The starting design was a 90-residue minibinder set against a largely helical face of its target, a DNA mimic protein DMP19 C-terminal domain-containing protein from Planococcaceae.

Starting design: MENLERAKRIFERLRRETGIEISVRIEGGELVATNEDPPYEVRASSEDLNKLLMIVKAMLAGYSNRELYRRITRILKESGIDTKWRPEEE

Target: MWKSIEIHKNQLATHQDRWNACIEAVTENSVPPDQGTPKTAWFAYSYFFEMESGGHEAYFYHLDQVIKEYGDERFLQDTEKALQTIGADQHAAIVRQYGKKIWDLYLQVEEQSKQEDYFYEKLAAADKSYYSCEPSLQEYLETFCEENYQNLMTVLDG

Backbone model:
């Protein structure tokens, strides 16, 4: 179930206010919601946060428990779908092209396999592709935020 | 009080290593972290330092350049902060 933050309308006056509120709304939720705009936001923002934190290595490291519980193919498909929904088709293609392979290698390296060089080779390729995208994922999320923030939180009059 | 002092030490290290200046205080049982550039104020229960720092990390991701991101994550991990998304337990 989506844990909706409550925020007063006067705290949403600027784009920056709304951007901050969307970040907080997603961060309030440690697991993906089942459907709708919150599901789109959760998958797209969690990918964004982790990619900006440390690339695909950070993404898989920080989300690995959620991925294992949710199911890796389902998780990656839903991340791809969320990125497509916000218009970030180049980013979605990166997840489709690289996601499963890097996850499988992550698991092998976590188990101390000798695939470490190949793992970092694939990370570098996927990260380079992500950081080269124009528009950036942030630009797509800023547009999504402006169009959808009211669907992610409980806006109070007052 | 222990979490307030831990937060202050983490934010002082963050300032030293990255130049990012975040203030923290307690208000009514909540930790309140404030940043001026970019401007934000975030809150979590004073008993939940991890939550406060996850929100701060997400805010920094939304505004920080990529040269700082690995440093920020390293600082949090070395400070004993759990940076992973965790499914809720029953």
């Amino acid at each position: 179930m989506w844990k909706s933050i409550e925020i007063h309308k006067n705290q949403l006056a600027t784009h920056q206010d709304r951007w901050n509120a969307c970040i907080e709304a997603v961060t309030e939720n440690s697991v993906p919601p089942d459907q709708g705009t919150p599901k789109t936001a959760w998958f797209a923002y969690s990918y964004f946060f982790e990619m900006e934190s440390g690339g695909h290595e950070a993404y898989f490291y920080h989300l690995d428990q959620v991925i294992k519980e949710y199911g890796d193919e389902r998780f990656l498909q839903d991340t791809e779908k969320a990125l497509q929904t916000i218009g970030a088709d180049q980013h979605a293609a990166i997840v489709r092209q690289y996601g499963k392979k890097i996850w499988d290698l992550y698991l092998q390296v976590e188990e101390q396999s000798k695939q470490e060089d190949y793992f970092y080779e694939k990370l570098a390729a996927a990260d380079k592709s992500y950081y080269s995208c124009e528009p950036s994922l942030q630009e797509y999320l800023e547009t999504f935020c402006e169009e959808n923030y009211q669907n992610l939180m409980t806006v109070l009059d007052g | 009080m222990e979490n307030l002092e831990r937060a202050k030490r983490i934010f002082e290290r963050l300032r030293r290593e990255t130049g990012i200046e975040i203030s923290v205080r307690i208000e009514g049982g909540e930790l309140v972290a404030t940043n001026e550039d970019p401007p934000y104020e975030v809150r979590a229960s004073s008993e939940d330092l991890n939550k406060l720092l996850m929100i701060v990390k997400a805010m920094l991701a939304g505004y920080s350049n990529r040269e700082l991101y690995r440093r920020i994550t390293r600082i949090l991990k070395e400070s004993g902060i759990d940076t992973k998304w965790r499914p809720e337990e029953e």

Every structure and effect described here came from a model's prediction of the interface, not from measurement.

The binder's second helix lay across target Asn20, Ile23 and Phe49, with salt bridges from Lys51 to target Glu28 and from Lys57 to target Glu50. Its third helix covered target Glu52 and Ser53. Its C-terminal tail ran past target Tyr61 to Glu69 and placed Trp85 among target Ser30, Trp42, Ser46, Phe49, His62 and Leu63.

The first mutant combined Lys57 to Ala with Trp85 to Arg, and it ranked lower than the starting design. Ala57 could not keep the salt bridge to target Glu50, and the binder adopted a different pose, in which Arg85 lay against target Tyr61, outside the tryptophan's pocket. This mutant alone could not show which edit was responsible. The starting design remained the template, the best design so far and the base for the next edit.

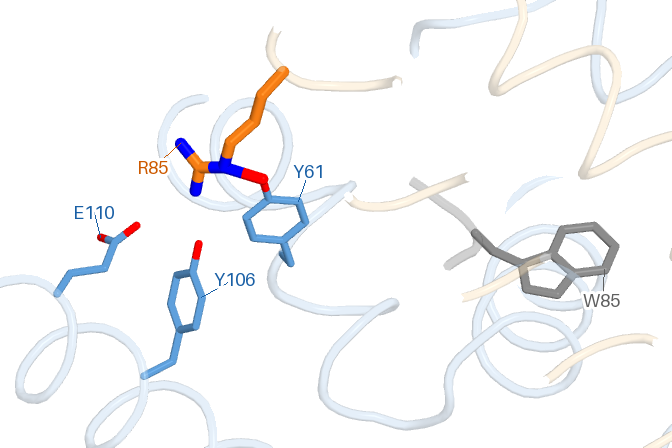
Trp85 to Arg near target Tyr61, Tyr106 and Glu110, with the old binder laid onto the new pose (old side chain gray, new one orange, target residues blue). Each close-up shows one of several predicted models, with close polar atoms joined by dashes; the description keeps to bonds found in a majority of the models.

Trp85 to Arg, made alone, ranked higher than the template. Arg85 kept the backbone hydrogen bond with target His62, nestled against target Ser30, Leu63 and Val66, and hydrogen-bonded to target Ser46, whereas tryptophan had bonded to Glu50. A long side chain with a polar tip may suit this partly polar pocket. The comparison also implicated Ala57 in the previous loss, at least alongside Arg85. This mutant became the template.

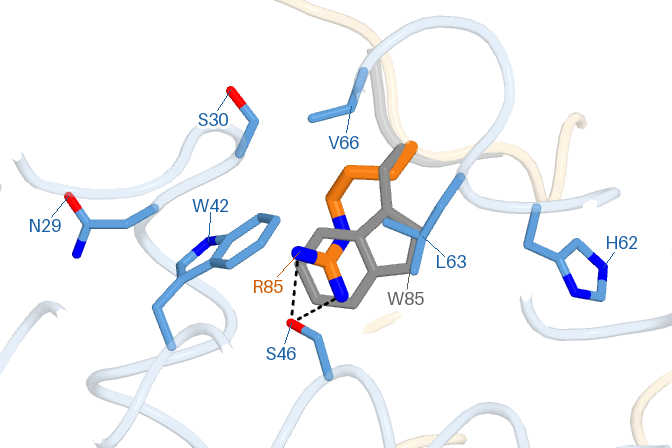
Trp85 to Arg among target Ser30, Trp42, Ser46, His62, Leu63 and Val66.

At the same tail position, Arg85 to Tyr was predicted to diminish binding. The ring rested against target Trp42, Ser46, His62 and Leu63 and preserved the backbone bond, but the hydrogen bond to Ser46 disappeared. Binder Lys57 regained its bridge to target Glu50, absent in the template, yet this did not compensate. Neither aromatic residue bonded to Ser46, which may explain the advantage of arginine. Arg85 stayed.

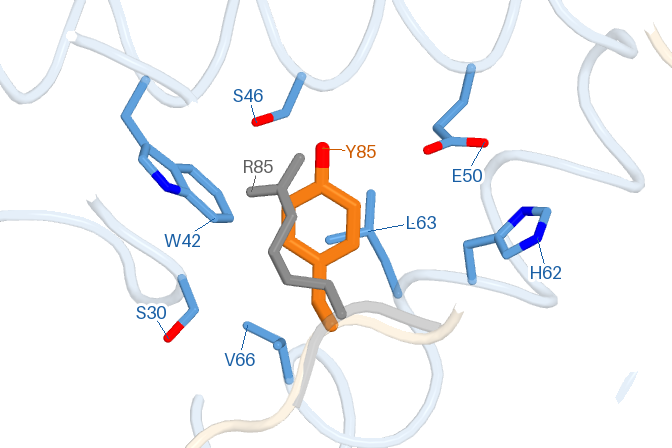
Arg85 to Tyr, with target Trp42, Ser46, Glu50, His62 and Leu63.

Two edits in the second helix, Ala58 to Gln and Met59 to Gln, together scored above the template. Gln58 lay against target Phe49, as alanine had. Gln59 kept methionine's contacts with target Asn20 and Ile23, gave up Glu24, and added a hydrogen bond to the Asn20 backbone, which an amide can donate and methionine's side chain cannot. Binder Glu41 also gained a backbone hydrogen bond to Asn20. These bonds plausibly helped, though neither edit was tested alone. Both were carried forward.

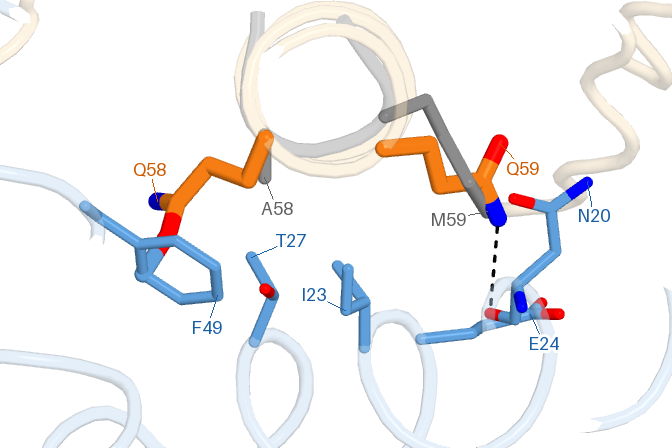
Ala58 to Gln and Met59 to Gln beside target Asn20, Ile23, Glu24, Thr27 and Phe49.

Tyr63 to Phe, in the loop after the second helix, left the ranking about level. In this template the tyrosine hydrogen-bonded to target Asn20. Phenylalanine lost that bond but still leaned on target Gln16 and Trp19, suggesting that the hydroxyl added little. The template kept Tyr63.

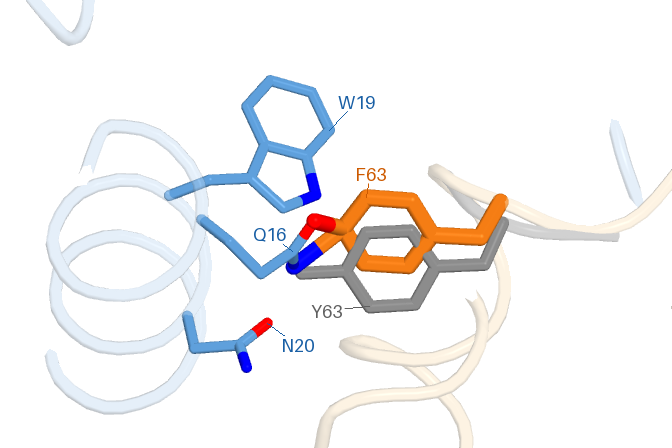
Tyr63 to Phe next to target Gln16, Trp19 and Asn20.

With Glu90 to Gln at its C terminus, the binder was far less likely to bind, by the model. Glu90 had made no lasting contact with the target, yet the mutant could not be placed reliably. The contacts did not explain this result, and the edit was dropped.

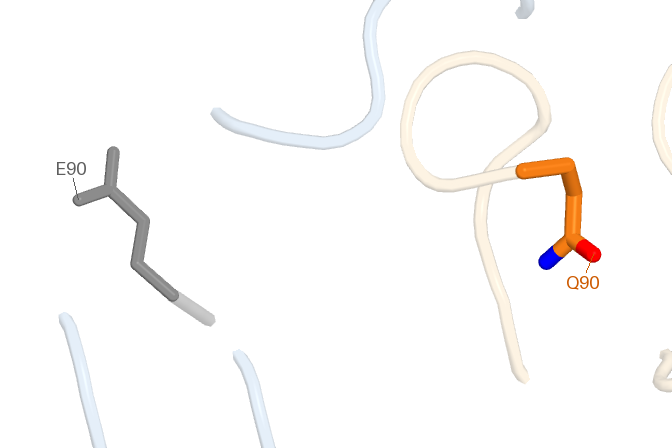
Glu90 to Gln laid onto the earlier design's pose, with no target residue near enough to draw.

Gln58 to Gly ranked worse than the template. Glutamine had rested on target Phe49, whereas glycine only grazed Trp19, Ile23 and Phe49. Alanine and glutamine had both covered that ring, so the loss probably reflected missing packing, perhaps along with glycine's tendency to loosen a helix. Gln58 was retained.

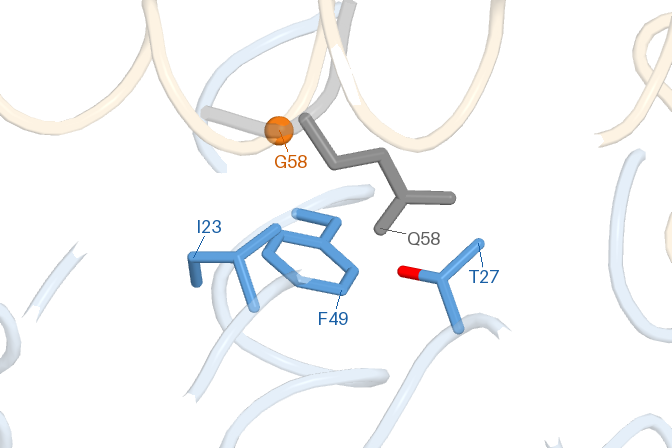
Gln58 to Gly facing target Ile23, Thr27 and Phe49.

Earlier in the same helix, Lys51 to Ser scored far below the template. Lysine had stretched along target Thr27 and Glu28 and paired its charge with the glutamate. Serine, short and neutral, scarcely reached Glu28. Losing the salt bridge and the packing together was the likely cost, and Lys51 stayed.

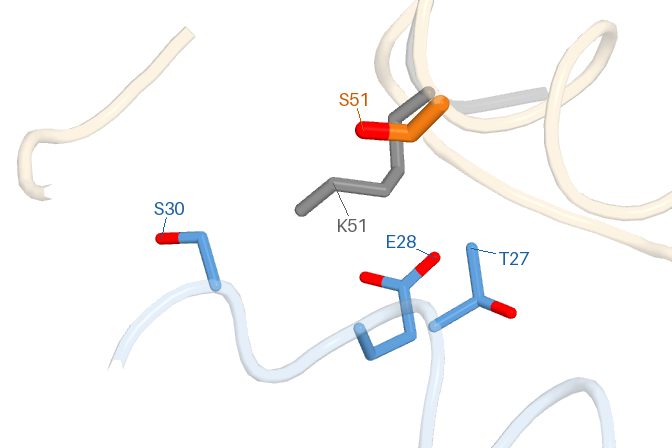
Lys51 to Ser, with target Thr27, Glu28 and Ser30.

Lys57 to Arg was predicted to boost binding. In the template, this second-helix lysine had no persistent partner on the target. Arginine formed a salt bridge with target Glu50 and a hydrogen bond to Ser53, probably because its longer reach and broad guanidinium group could serve both at once. Nearby, binder Tyr69 gained packing against target Phe49 and a hydrogen bond to its backbone. Arg57 joined the template.

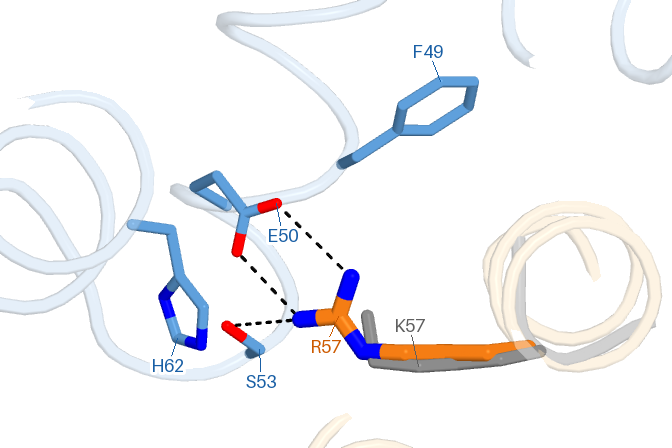
Lys57 to Arg near target Phe49, Glu50, Ser53 and His62.

In the third strand, Val42 to Phe ranked lower. Both side chains only brushed target Asn20, so the ring added no real interface. Meanwhile, binder Ser45 lost its backbone hydrogen bond to target Glu24, and binder Glu41 came away from target Gln16. The extra bulk may have shifted the strand. The template was unchanged.

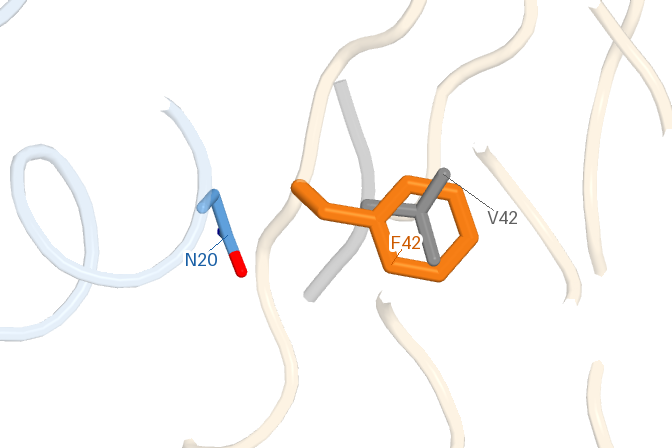
Val42 to Phe beside target Asn20.

The mutant carrying Lys51 to Trp ranked far worse and was set aside. Lysine had supplied packing against target Thr27 and Glu28, a salt bridge to Glu28 and a hydrogen bond to its backbone. With tryptophan, the model found no dependable arrangement of the complex. Since both a small and a large neutral residue fared badly, the site appeared to favor a positive charge on a flexible chain.

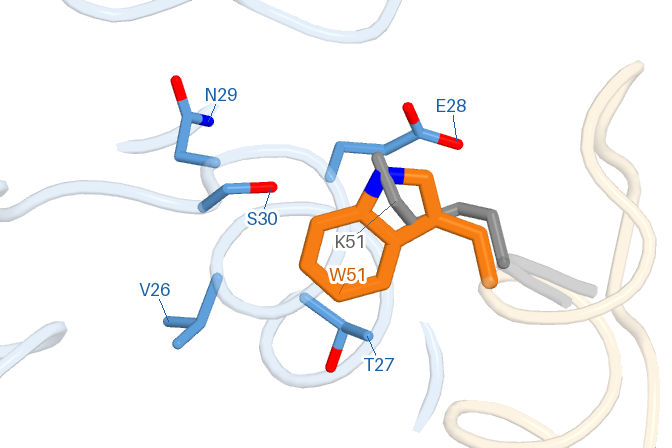
Lys51 to Trp laid onto the earlier design's pose, by target Val26 through Ser30.

Lys84 to Asn and Arg86 to Ile, made together in the tail, were predicted to diminish binding sharply. Lys84 had lain against target Tyr61 and bridged to Asp64, while Arg86 had hydrogen-bonded to target Gln65. The mutant's placement was too uncertain to read new contacts. Removing two long, positive side chains may have unfastened the tail, but their shares could not be separated. Neither edit was kept.

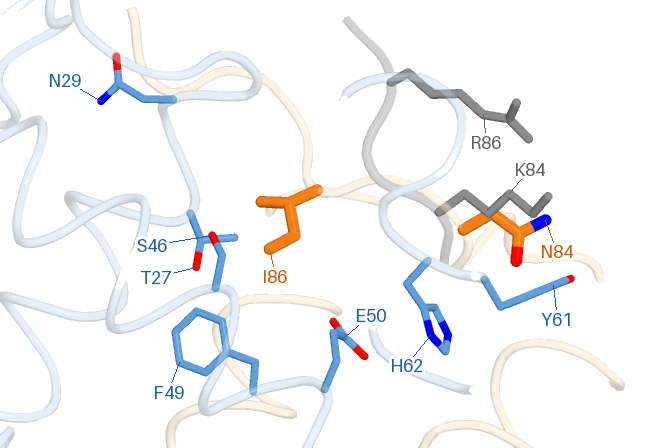
Lys84 to Asn and Arg86 to Ile laid onto the earlier design's pose, with target residues including Phe49, Glu50, Tyr61 and His62.

Arg43 to Leu, in the third strand, made the design much less likely to bind, by the model. Arginine had touched only target Gln11, and the leucine mutant had no trustworthy pose. That modest contact hardly accounted for so large a drop, although charge or an effect on the binder's own fold might have mattered. Arg43 remained.

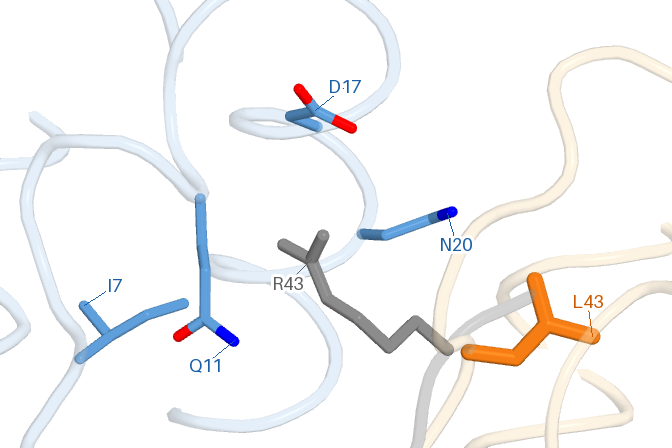
Arg43 to Leu laid onto the earlier design's pose, near target Ile7, Gln11, Asp17 and Asn20.

Pro87 to Val scored about even with the template. Valine sat against target Gln65, Val66 and Glu69 just as proline had, so a compact nonpolar side chain seemed sufficient at this tail position, without proline's rigid ring. Pro87 was left in place.

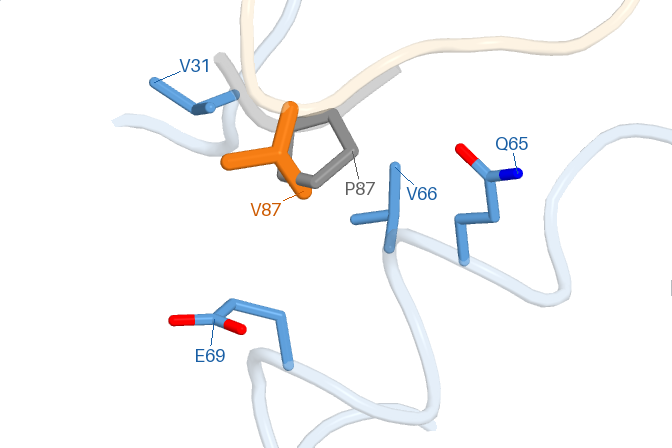
Pro87 to Val among target Val31, Gln65, Val66 and Glu69.

Lys84 to Tyr ranked far lower and was not adopted. Tyrosine could not reproduce lysine's salt bridge with target Asp64, and no reliable pose emerged to show whether it met Tyr61. This single edit showed that position 84 was sensitive in its own right. Lost charge would fit both this result and the earlier mutant containing Asn84.

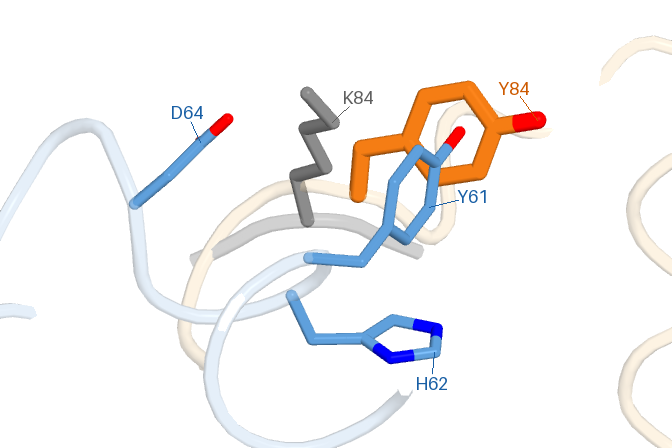
Lys84 to Tyr laid onto the earlier design's pose, beside target Tyr61, His62 and Asp64.

The best design overall carried Lys57 to Arg, Ala58 to Gln, Met59 to Gln and Trp85 to Arg. It ranked far higher than the start, and its interface was predicted with confidence.

Final design: MENLERAKRIFERLRRETGIEISVRIEGGELVATNEDPPYEVRASSEDLNKLLMIVRQQLAGYSNRELYRRITRILKESGIDTKRRPEEE

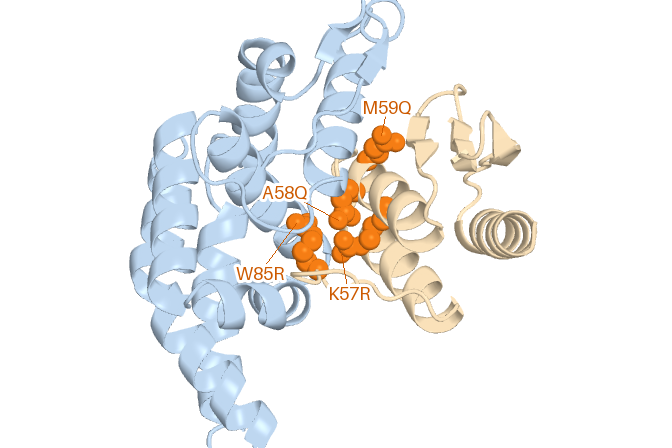
The whole final complex, with the target pale blue, the binder pale orange and the side chains that differ from the start as orange spheres.

For this target, the predictions favored long, positive binder side chains facing acidic residues: Lys51 at target Glu28, Arg57 at target Glu50 and Ser53, and Lys84 at target Asp64. At binder position 85 they preferred arginine, which bonded to target Ser46, over either aromatic residue tried. The binder's Gln58 and Gln59 were favored as a pair, covering target Phe49 and Ile23 and bonding to the Asn20 backbone. Binder Arg66 and Tyr69 held the third helix near target Glu52 but were never varied.

The model tolerated Phe63 and Val87 in the binder, both of which preserved local packing. It disfavored neutral replacements for Lys51 or Lys84, alanine at 57 alongside Arg85, glycine at 58 and a bulky ring at 42. It also favored keeping the binder's Arg43 and Glu90, whose edits were costly despite their having little or no contact with the target.